# Tuning a minibinder for RNA polymerase sigma factor SigI

Our target is RNA polymerase sigma factor SigI from Acetivibrio saccincola.

Target sequence: MYPDIINESVEKNKDNEEELAEHRRLELQQLKEQLKEWEIHFFDLIKESPKQESARLMVSQVVRFILSRRGMLEKTKESKTLPMDEIEKYLKIPRKKIETVQKYIIAVLLICTGDFHLIKEHVNFINGM

Starting binder, our first reference: SEKKEFDKEEKKLEKKAEKAAKKFEKAKKGGGDEEEIEEMEEEFDEAVYEYLLVSLRHLFPSQ

Computed backbone of the complex, before any changes:
């Protein structure tokens, strides 16, 4: 009885960890498949991730802008490209700066608006959306 | 202080993901069998996931 109780507790903890790992793998595959539709690969996210504070602020600004304007996300998804003219016009950010992080911005938009519960839970994503 | 720790963690995870990417490419290029290629891809995907979580926290810090 005593060893069986201990083993049951260990088995329950192990089962929870395996369930979370499986859910994470499913989220990863879902994200990977969505990015593939945009010709974006996971290596692109490492390459284009903003490495400096100014670039992080710029990316955050662009994401918030696209999500805050009615219809702009849908237009972005339909065209498979960021709305560069609107970003440049309203945010005053040079197109070339946006292009260096473009694939990363798209990935963030897909995560924000998709079924990525584990990512969203850990990041406290998008205050005020 | 928290920003300094996040930057340090992000660089560590970036290097981990880059290392996993090299293993994955090596397995594909070296004619590794399907199981080896899949294992290296899973390792890479997991490393990207960990990196992405930290990278996203930098974008949207607590307000």
């Amino acid at each position: 009885m005593y060893p069986d109780i201990i083993n049951e507790s260990v088995e329950k903890n192990k089962d929870n960890e395996e369930e979370l790992a499986e859910h994470r793998r499913l989220e990863l595959q879902q994200l990977k498949e969505q990015l593939k539709e945009w010709e974006i690969h996971f290596f692109d996210l490492i390459k284009e991730s903003p490495k400096q504070e100014s670039a992080r602020l710029m990316v955050s600004q662009v994401v918030r802008f696209i999500l805050s304007r009615r219809g702009m996300l849908e237009k972005t998804k339909e065209s498979k490209t960021l709305p560069m003219d609107e970003i440049e016009k309203y945010l005053k950010i040079p197109r070339k700066k946006i292009e260096t992080v473009q694939k990363y911005i798209i990935a963030v938009l897909l995560i924000c608006t998709g079924d990525f519960h584990l990512i969203k839970e850990h990041v406290n994503f998008i205050n005020g959306m | 202080s928290e920003k300094k720790e996040f930057d340090k963690e992000e660089k560590k995870l970036e290097k981990k993901a880059e290392k996993a990417a090299k293993k994955f490419e090596k397995a594909k290029k070296g004619g590794g069998d399907e199981e080896e290629i899949e294992e290296m891809e899973e390792e890479f995907d997991e490393a990207v996931y960990e990196y992405l979580l930290v990278s996203l926290r930098h974008l949207f810090p607590s307000q």

Every structure and binding outcome here is computed, not measured.

## Design 1

We first model Glu10Asp+Tyr49Lys+Leu59Asn+Phe60Met, and it appears to impair binding severely. The shorter Asp10 loses the salt bridge to the target's Arg56, and Lys49 puts positive charge beside the target's Arg25. Asn59 gains hydrogen bonds but leaves the target's Val59 and Val108, while Met60 leaves its Phe125. These hydrophobic losses may outweigh the polar gains.

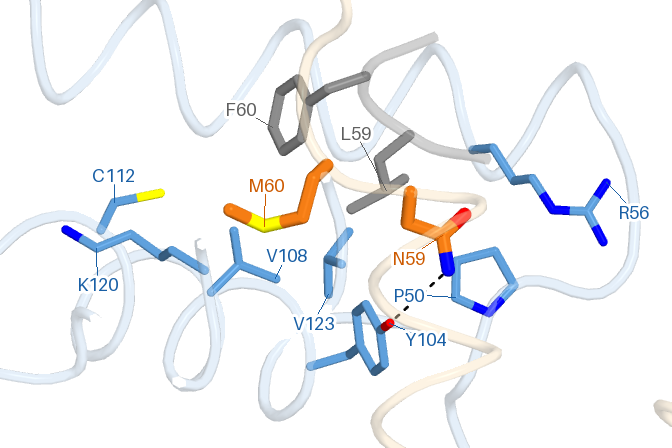
Leu59Asn+Phe60Met near the target's Arg56, Tyr104, Val108 and Val123, with old side chains gray, new ones orange and target residues blue. Throughout, dashed lines are the polar contacts of just the one model drawn; a bond that most other predictions lack is treated as absent in the text.

## Design 2

Our calculations indicate that Glu14Asp+Glu18Leu+Phe44Ile strongly disfavors complex formation. On the binder's second helix, Phe44 rests against the target's Phe42, Phe43 and Ile46, whereas Ile44 finds no lasting partner. Asp14 also leaves Ile46, though it keeps its salt bridge to the target's Lys51. Leu18 reaches Phe43, apparently too little compensation.

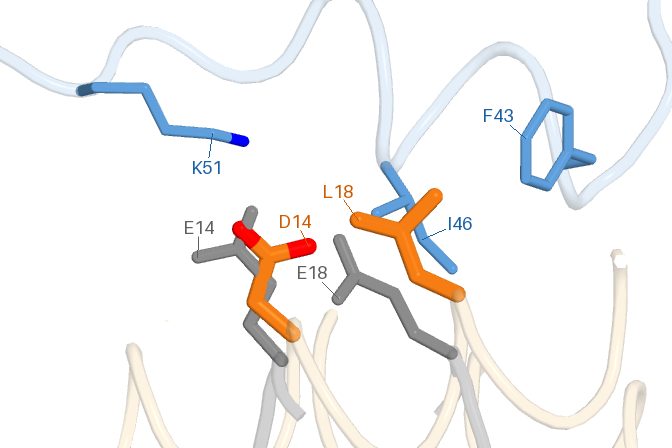
Glu14Asp+Glu18Leu beside the target's Phe43, Ile46 and Lys51.

## Design 3

With Glu10Phe+Asp45Gln+Val48Thr+Leu56Met, predicted affinity stays about where it was. Phe10 and Gln45 give up salt bridges to the target's Arg56 and Lys32, and Thr48 loses the target's Ile46. In return, Phe10 lies along the target's Lys51, and Met56 trades its Phe125 for Val108 and Ile111. The changes may cancel out, and we keep the reference.

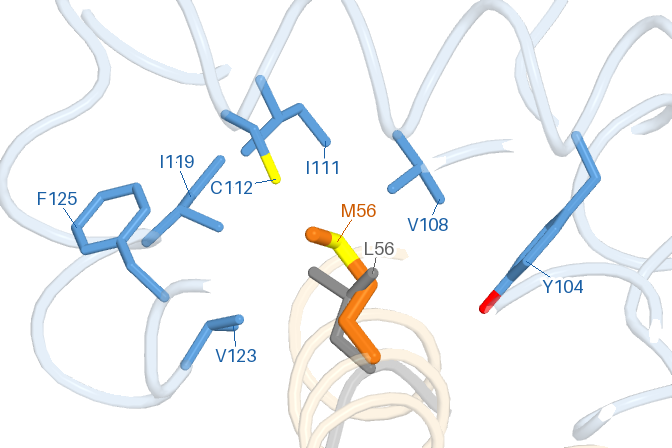
Leu56Met among the target's Val108, Ile111, Val123 and Phe125.

## Design 4

Relative to the reference, Glu14Ser+Glu41Asp+Ser55Asp gives a poorer predicted binder. Little Ser14 loses the salt bridge to the target's Lys51 and only grazes its Ile46. Asp41 still pairs with the target's Lys32. Asp55 preserves hydrogen bonds to the target's Ser49 and Tyr104, but no longer nestles against the ring, and a charge may be costly there.

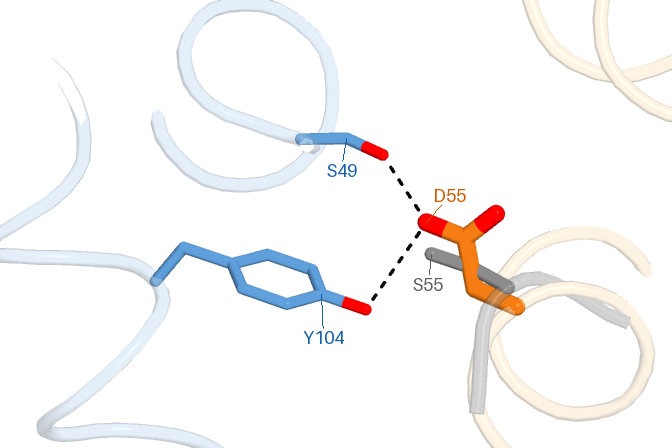
Ser55Asp with the target's Ser49 and Tyr104.

## Design 5

Next we model Ala21Val+Glu41Asp+Gln63Asn, which appears to weaken binding greatly. Val21 still touches the target's Phe43, Asp41 still pairs with its Lys32, and the binder's last residue remains free. The contacts do not explain this result.

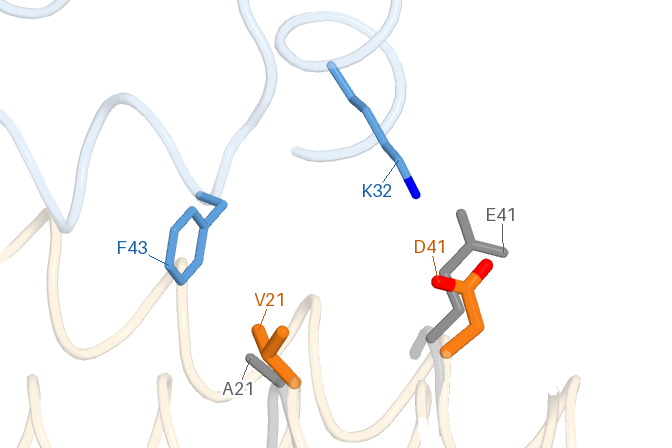
Ala21Val+Glu41Asp facing the target's Phe43 and Lys32.

## Design 6

The calculations suggest that Lys3Glu+Glu10Val+Phe44Ala+Arg57Lys disfavors the complex. Glu3 turns a salt bridge with the target's Glu53 into a meeting of like charges, and Val10 cannot pair with its Arg56. Lys57 moves from the target's Val123 to His122. Ala44 retains only the target's Phe43, another hint that this patch prefers a large ring.

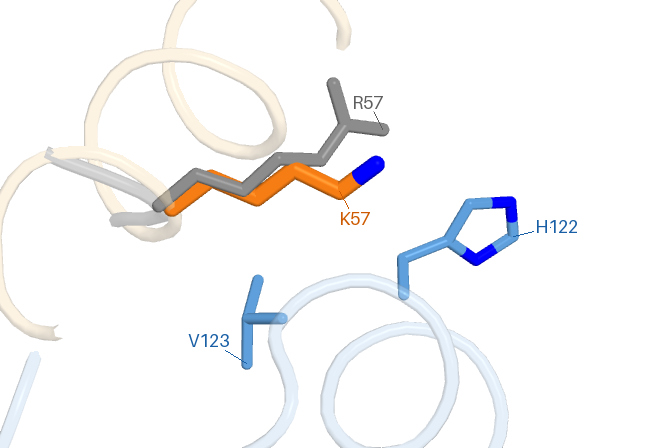
Arg57Lys near the target's His122 and Val123.

## Design 7

With Asp7Ala+Tyr49Phe+Leu53Val+Leu59Val, predicted affinity rises. Ala7 gives up a salt bridge to the target's Arg56. Phe49 keeps the target's Arg24, Leu28 and Ile119 without the hydroxyl, and Val53 leaves Ile119 but stays with the target's His122.

The binder's Val59 exchanges the target's Val108 for Pro50 and Ser60, and its Arg57 gains a hydrogen bond to the His122 backbone. Smaller side chains may seat the helix better, though we cannot single one out. All four edits enter the new reference.

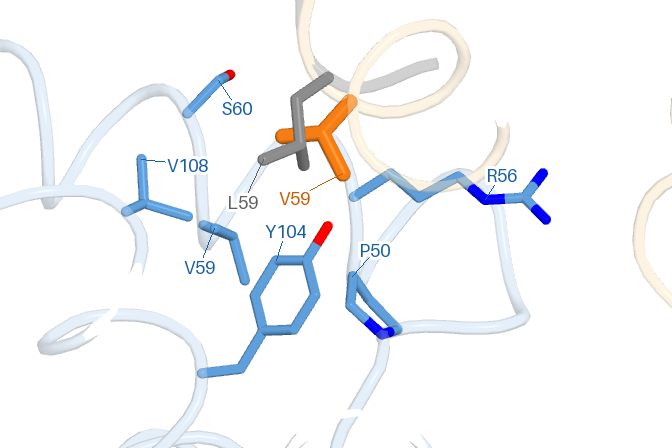
Leu59Val among the target's Pro50, Arg56, Val59, Ser60 and Tyr104.

## Design 8

Against this reference, Glu10Ala+Glu14Met+Ser55Ala is predicted to bind far more poorly. The first helix loses its salt bridges to the target's Arg56 and Lys51, although Met14 still lies against Lys51. Ala55 has no hydroxyl to offer the target's Ser49 and Tyr104. Removing these polar links together probably accounts for the drop.

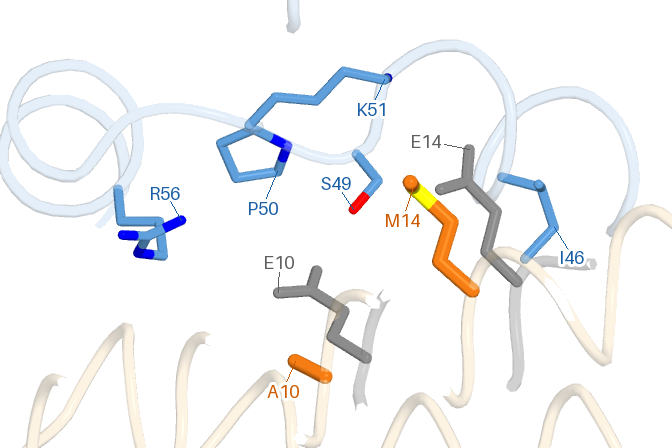
Glu10Ala+Glu14Met near the target's Ser49, Lys51 and Arg56.

## Design 9

Here we model Glu41Leu+Glu42His+Glu46Arg+Leu52Tyr, and it appears to impair binding. Leu52 only skims the target, whereas Tyr52 settles among the target's Leu45, Tyr104, Ala107, Val108 and Ile111 and forms hydrogen bonds to its backbone. But the replaced glutamates were paired with the target's Lys32, Arg25 and Arg24. Stripping acids from opposite this basic patch could mask any benefit.

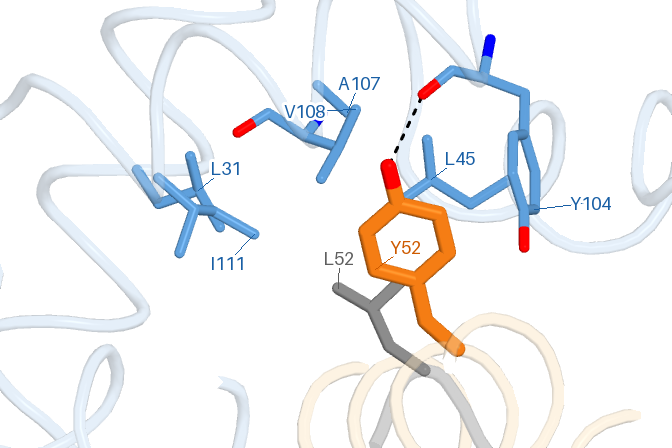
Leu52Tyr among the target's Leu45, Tyr104, Val108 and Ile111.

## Design 10

Our calculations indicate that Lys3Glu+Tyr51His+Ser62Gly favors complex formation. Lys3 has no steady partner in the reference. Glu3, although near the target's Glu53, pairs with its Arg56, while the binder's Glu10 switches to the target's Lys51. His51 keeps the target's Ile46 but lets go of Ser49, and Gly62 brushes the target's Asn124.

The rearranged salt bridges may help, but Lys3Glu also appears in Design 6, so context seems to matter. We carry all three edits into the new reference.

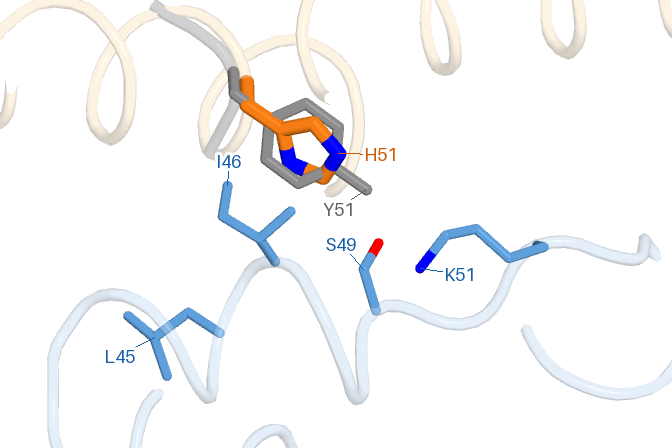
Tyr51His beside the target's Ile46, Ser49 and Lys51.

## Design 11

With Glu3Asp+Phe49Tyr+Val53Leu, expected affinity falls. Asp3 and Tyr49 keep their predecessors' partners, and Leu53 even regains the target's Ile119. Elsewhere, the binder's Leu56 and His58 lose the target's Val108 and Arg56, respectively. We have partly reversed Design 7, and the added bulk may seat the helix less well.

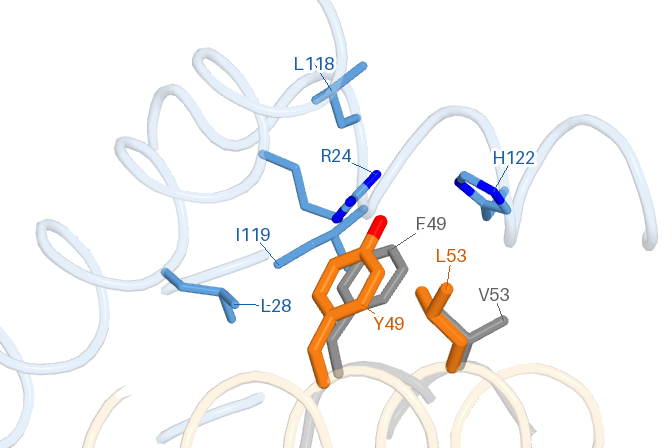
Phe49Tyr+Val53Leu near the target's Arg24, Leu28, Ile119 and His122.

## Design 12

Compared with the reference, Phe6Tyr+Leu56Asn+Val59Leu+Gln63His makes a weaker predicted binder, and its pose shifts. Tyr6 leaves the target's Lys51 and Arg56 for Met129, Leu59 moves toward the target's Val63 and Arg64, and His63 is free. Asn56 forms a hydrogen bond to the target's Tyr104 but abandons Val123 and Ile126, suggesting that a small polar group suits this hydrophobic site poorly.

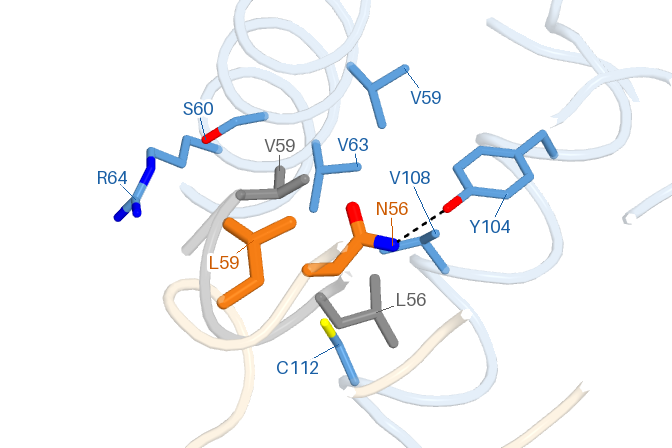
Leu56Asn+Val59Leu near the target's Val63, Arg64, Tyr104 and Val108, with the old binder laid onto the new pose.

## Design 13

Now we model Glu41Asp+Glu46Leu+Phe49Trp+Leu56Met, which appears to damage binding badly. Asp41 keeps its partner, Trp49 extends to the target's His122, and Met56 picks up the target's Ile111 and Phe125 while leaving Ile126. Leu46, however, cannot form a salt bridge with the target's Arg24. That loss or tryptophan's bulk may matter, but the contacts hardly explain so large a drop.

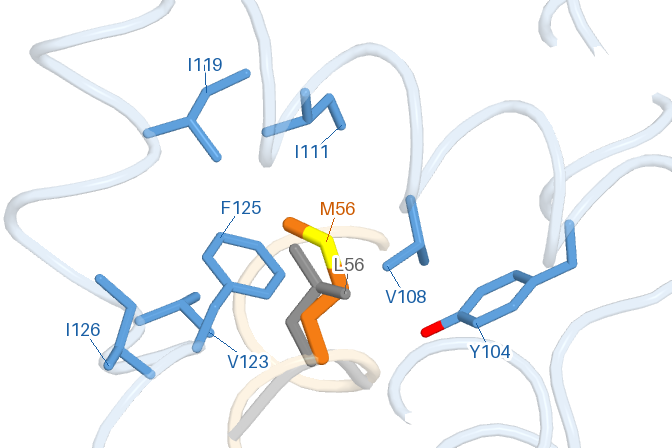
Leu56Met among the target's Tyr104, Val108, Ile111, Val123 and Phe125.

## Design 14

By our calculations, Glu14Leu+Glu18Asp+Glu41Leu+Phe49His strongly disfavors the complex. Leu14 stays with the target's Ile46, but Asp18 falls short of its Phe43, and Leu41 forfeits the salt bridge to its Lys32. The smaller, more polar His49 loses the target's Ile119, consistent with that site preferring a hydrophobic ring.

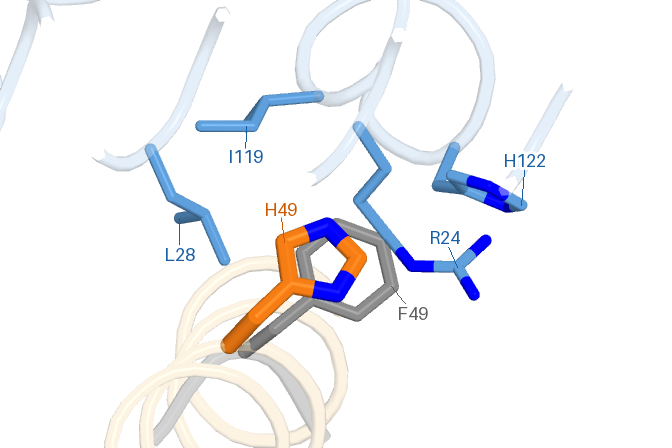
Phe49His near the target's Arg24, Leu28 and Ile119.

## Design 15

With Phe44Tyr+Glu50Asp+Arg57Tyr, predicted affinity falls sharply. Tyr44 forms a hydrogen bond to the backbone of the target's Phe43 but no longer rests against that residue. Position 50 has no partner either way. Tyr57 turns toward the target's Ile126 and Asn127, surrendering the arginine's hydrogen bonds to His122, which plausibly helped anchor the helix.

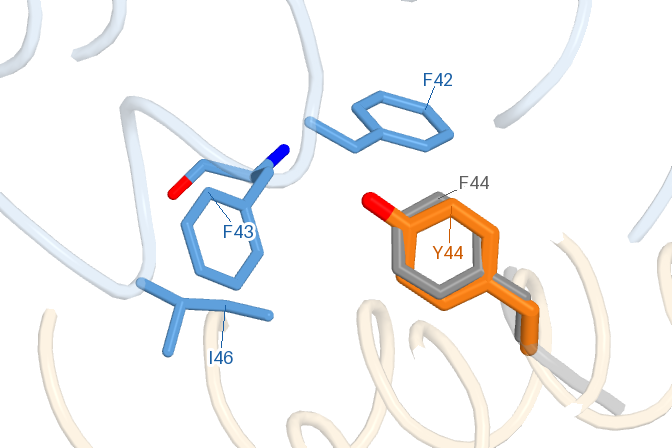
Phe44Tyr beside the target's Phe42, Phe43 and Ile46.

## Design 16

Relative to the reference, Asp45Gln+Val53Leu+Phe60Tyr+Gly62Gln is expected to bind much more weakly. Gln45 loses the salt bridge to the target's Lys32, as in the neutral Design 3. Leu53 regains the target's Ile119, and Gln62 reaches its Asn127. In the binder's tail, Tyr60 touches the target's Cys112 and Val123 but leaves Ser60, Val63, Val108 and Phe125. This largely hydrophobic pocket may not welcome a hydroxyl.

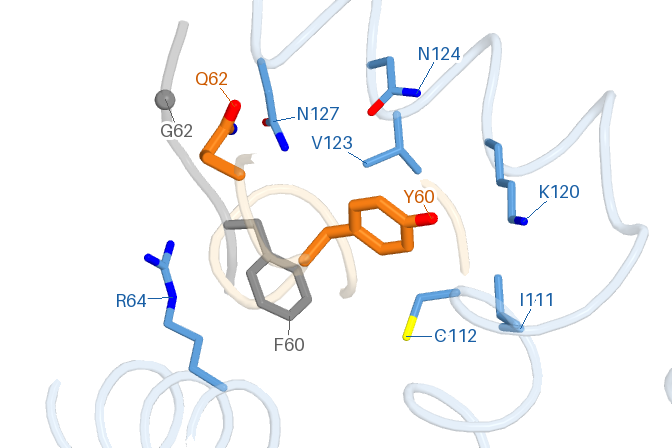
Phe60Tyr+Gly62Gln near the target's Cys112, Val123 and Asn127.

## Design 17

We model Phe49Tyr+Leu56Ile+Phe60His, and it appears to impair binding. Tyr49 adds a hydrogen bond to the target's His122, while Ile56 trades the target's Val108 and Ile126 for Ile111 and a backbone hydrogen bond to Tyr104. His60 only grazes the target's Arg64 and Cys112. Vacating the phenylalanine's pocket is a likely cost.

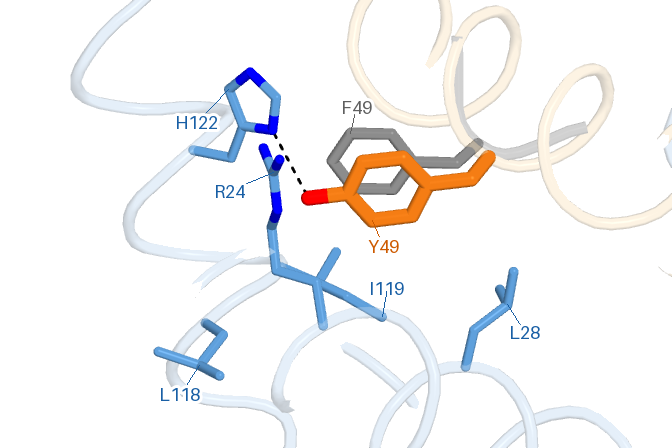
Phe49Tyr near the target's Arg24, Leu28, Ile119 and His122.

## Design 18

Our calculations indicate that Glu18Met+Ala21Leu+Glu41Lys is roughly neutral toward complex formation. Met18 and Leu21 both maintain contact with the target's Phe43. Lys41 replaces a salt bridge to the target's Lys32 with like charges, so that bridge seems dispensable here, perhaps because the binder's Asp45 also pairs with Lys32. The reference stays.

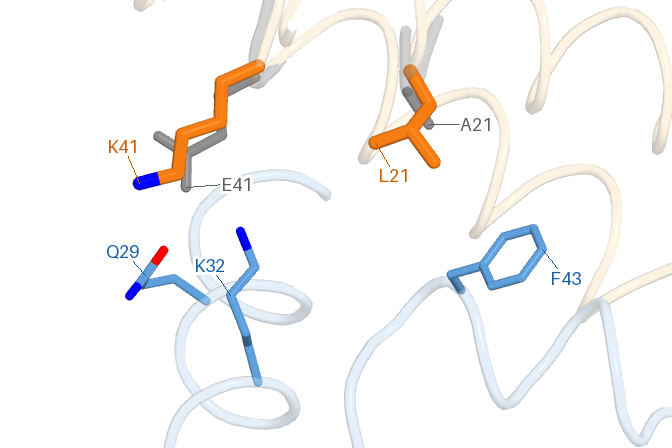
Ala21Leu+Glu41Lys near the target's Phe43, Gln29 and Lys32.

## What the predictions favor

The best binder is Design 10, which carries Lys3Glu+Asp7Ala+Tyr49Phe+Tyr51His+Leu53Val+Leu59Val+Ser62Gly. It is predicted to bind far better than the start, with a confidently modeled interface.

Final sequence: SEEKEFAKEEKKLEKKAEKAAKKFEKAKKGGGDEEEIEEMEEEFDEAVFEHLVVSLRHVFPGQ

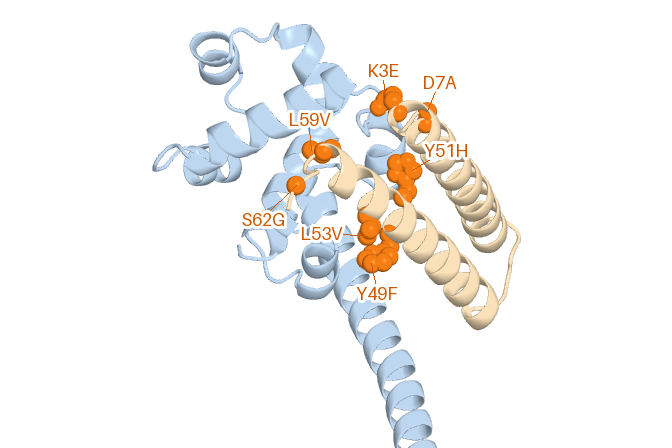
The final complex, with the target pale blue, the binder pale orange and side chains that differ from the start as orange spheres.

Because the edits come in groups, these preferences are inferences. The predictions favor three phenylalanines on the binder: Phe44 against the target's Phe42 and Phe43, Phe49 against its Arg24, Leu28 and Ile119, and Phe60 among its Val63, Val108, Val123 and Phe125. Between them, they favor compact valines at binder positions 53 and 59, and leucine at 56, where methionine can be tolerated.

For polar links, they favor the binder's Ser55 bonding to the target's Ser49 and Tyr104, and its Arg57 bonding to the target's His122. Binder acids at 3 and 10 complement the target's Arg56 and Lys51, and those at 42, 45 and 46 complement its Arg25, Lys32 and Arg24, though not every salt bridge is essential.

The predictions argue against shrinking the phenylalanines or making them more polar, enlarging the valines, and removing several acids at once. Even a new hydrogen bond seems a poor trade when it costs a snug hydrophobic fit.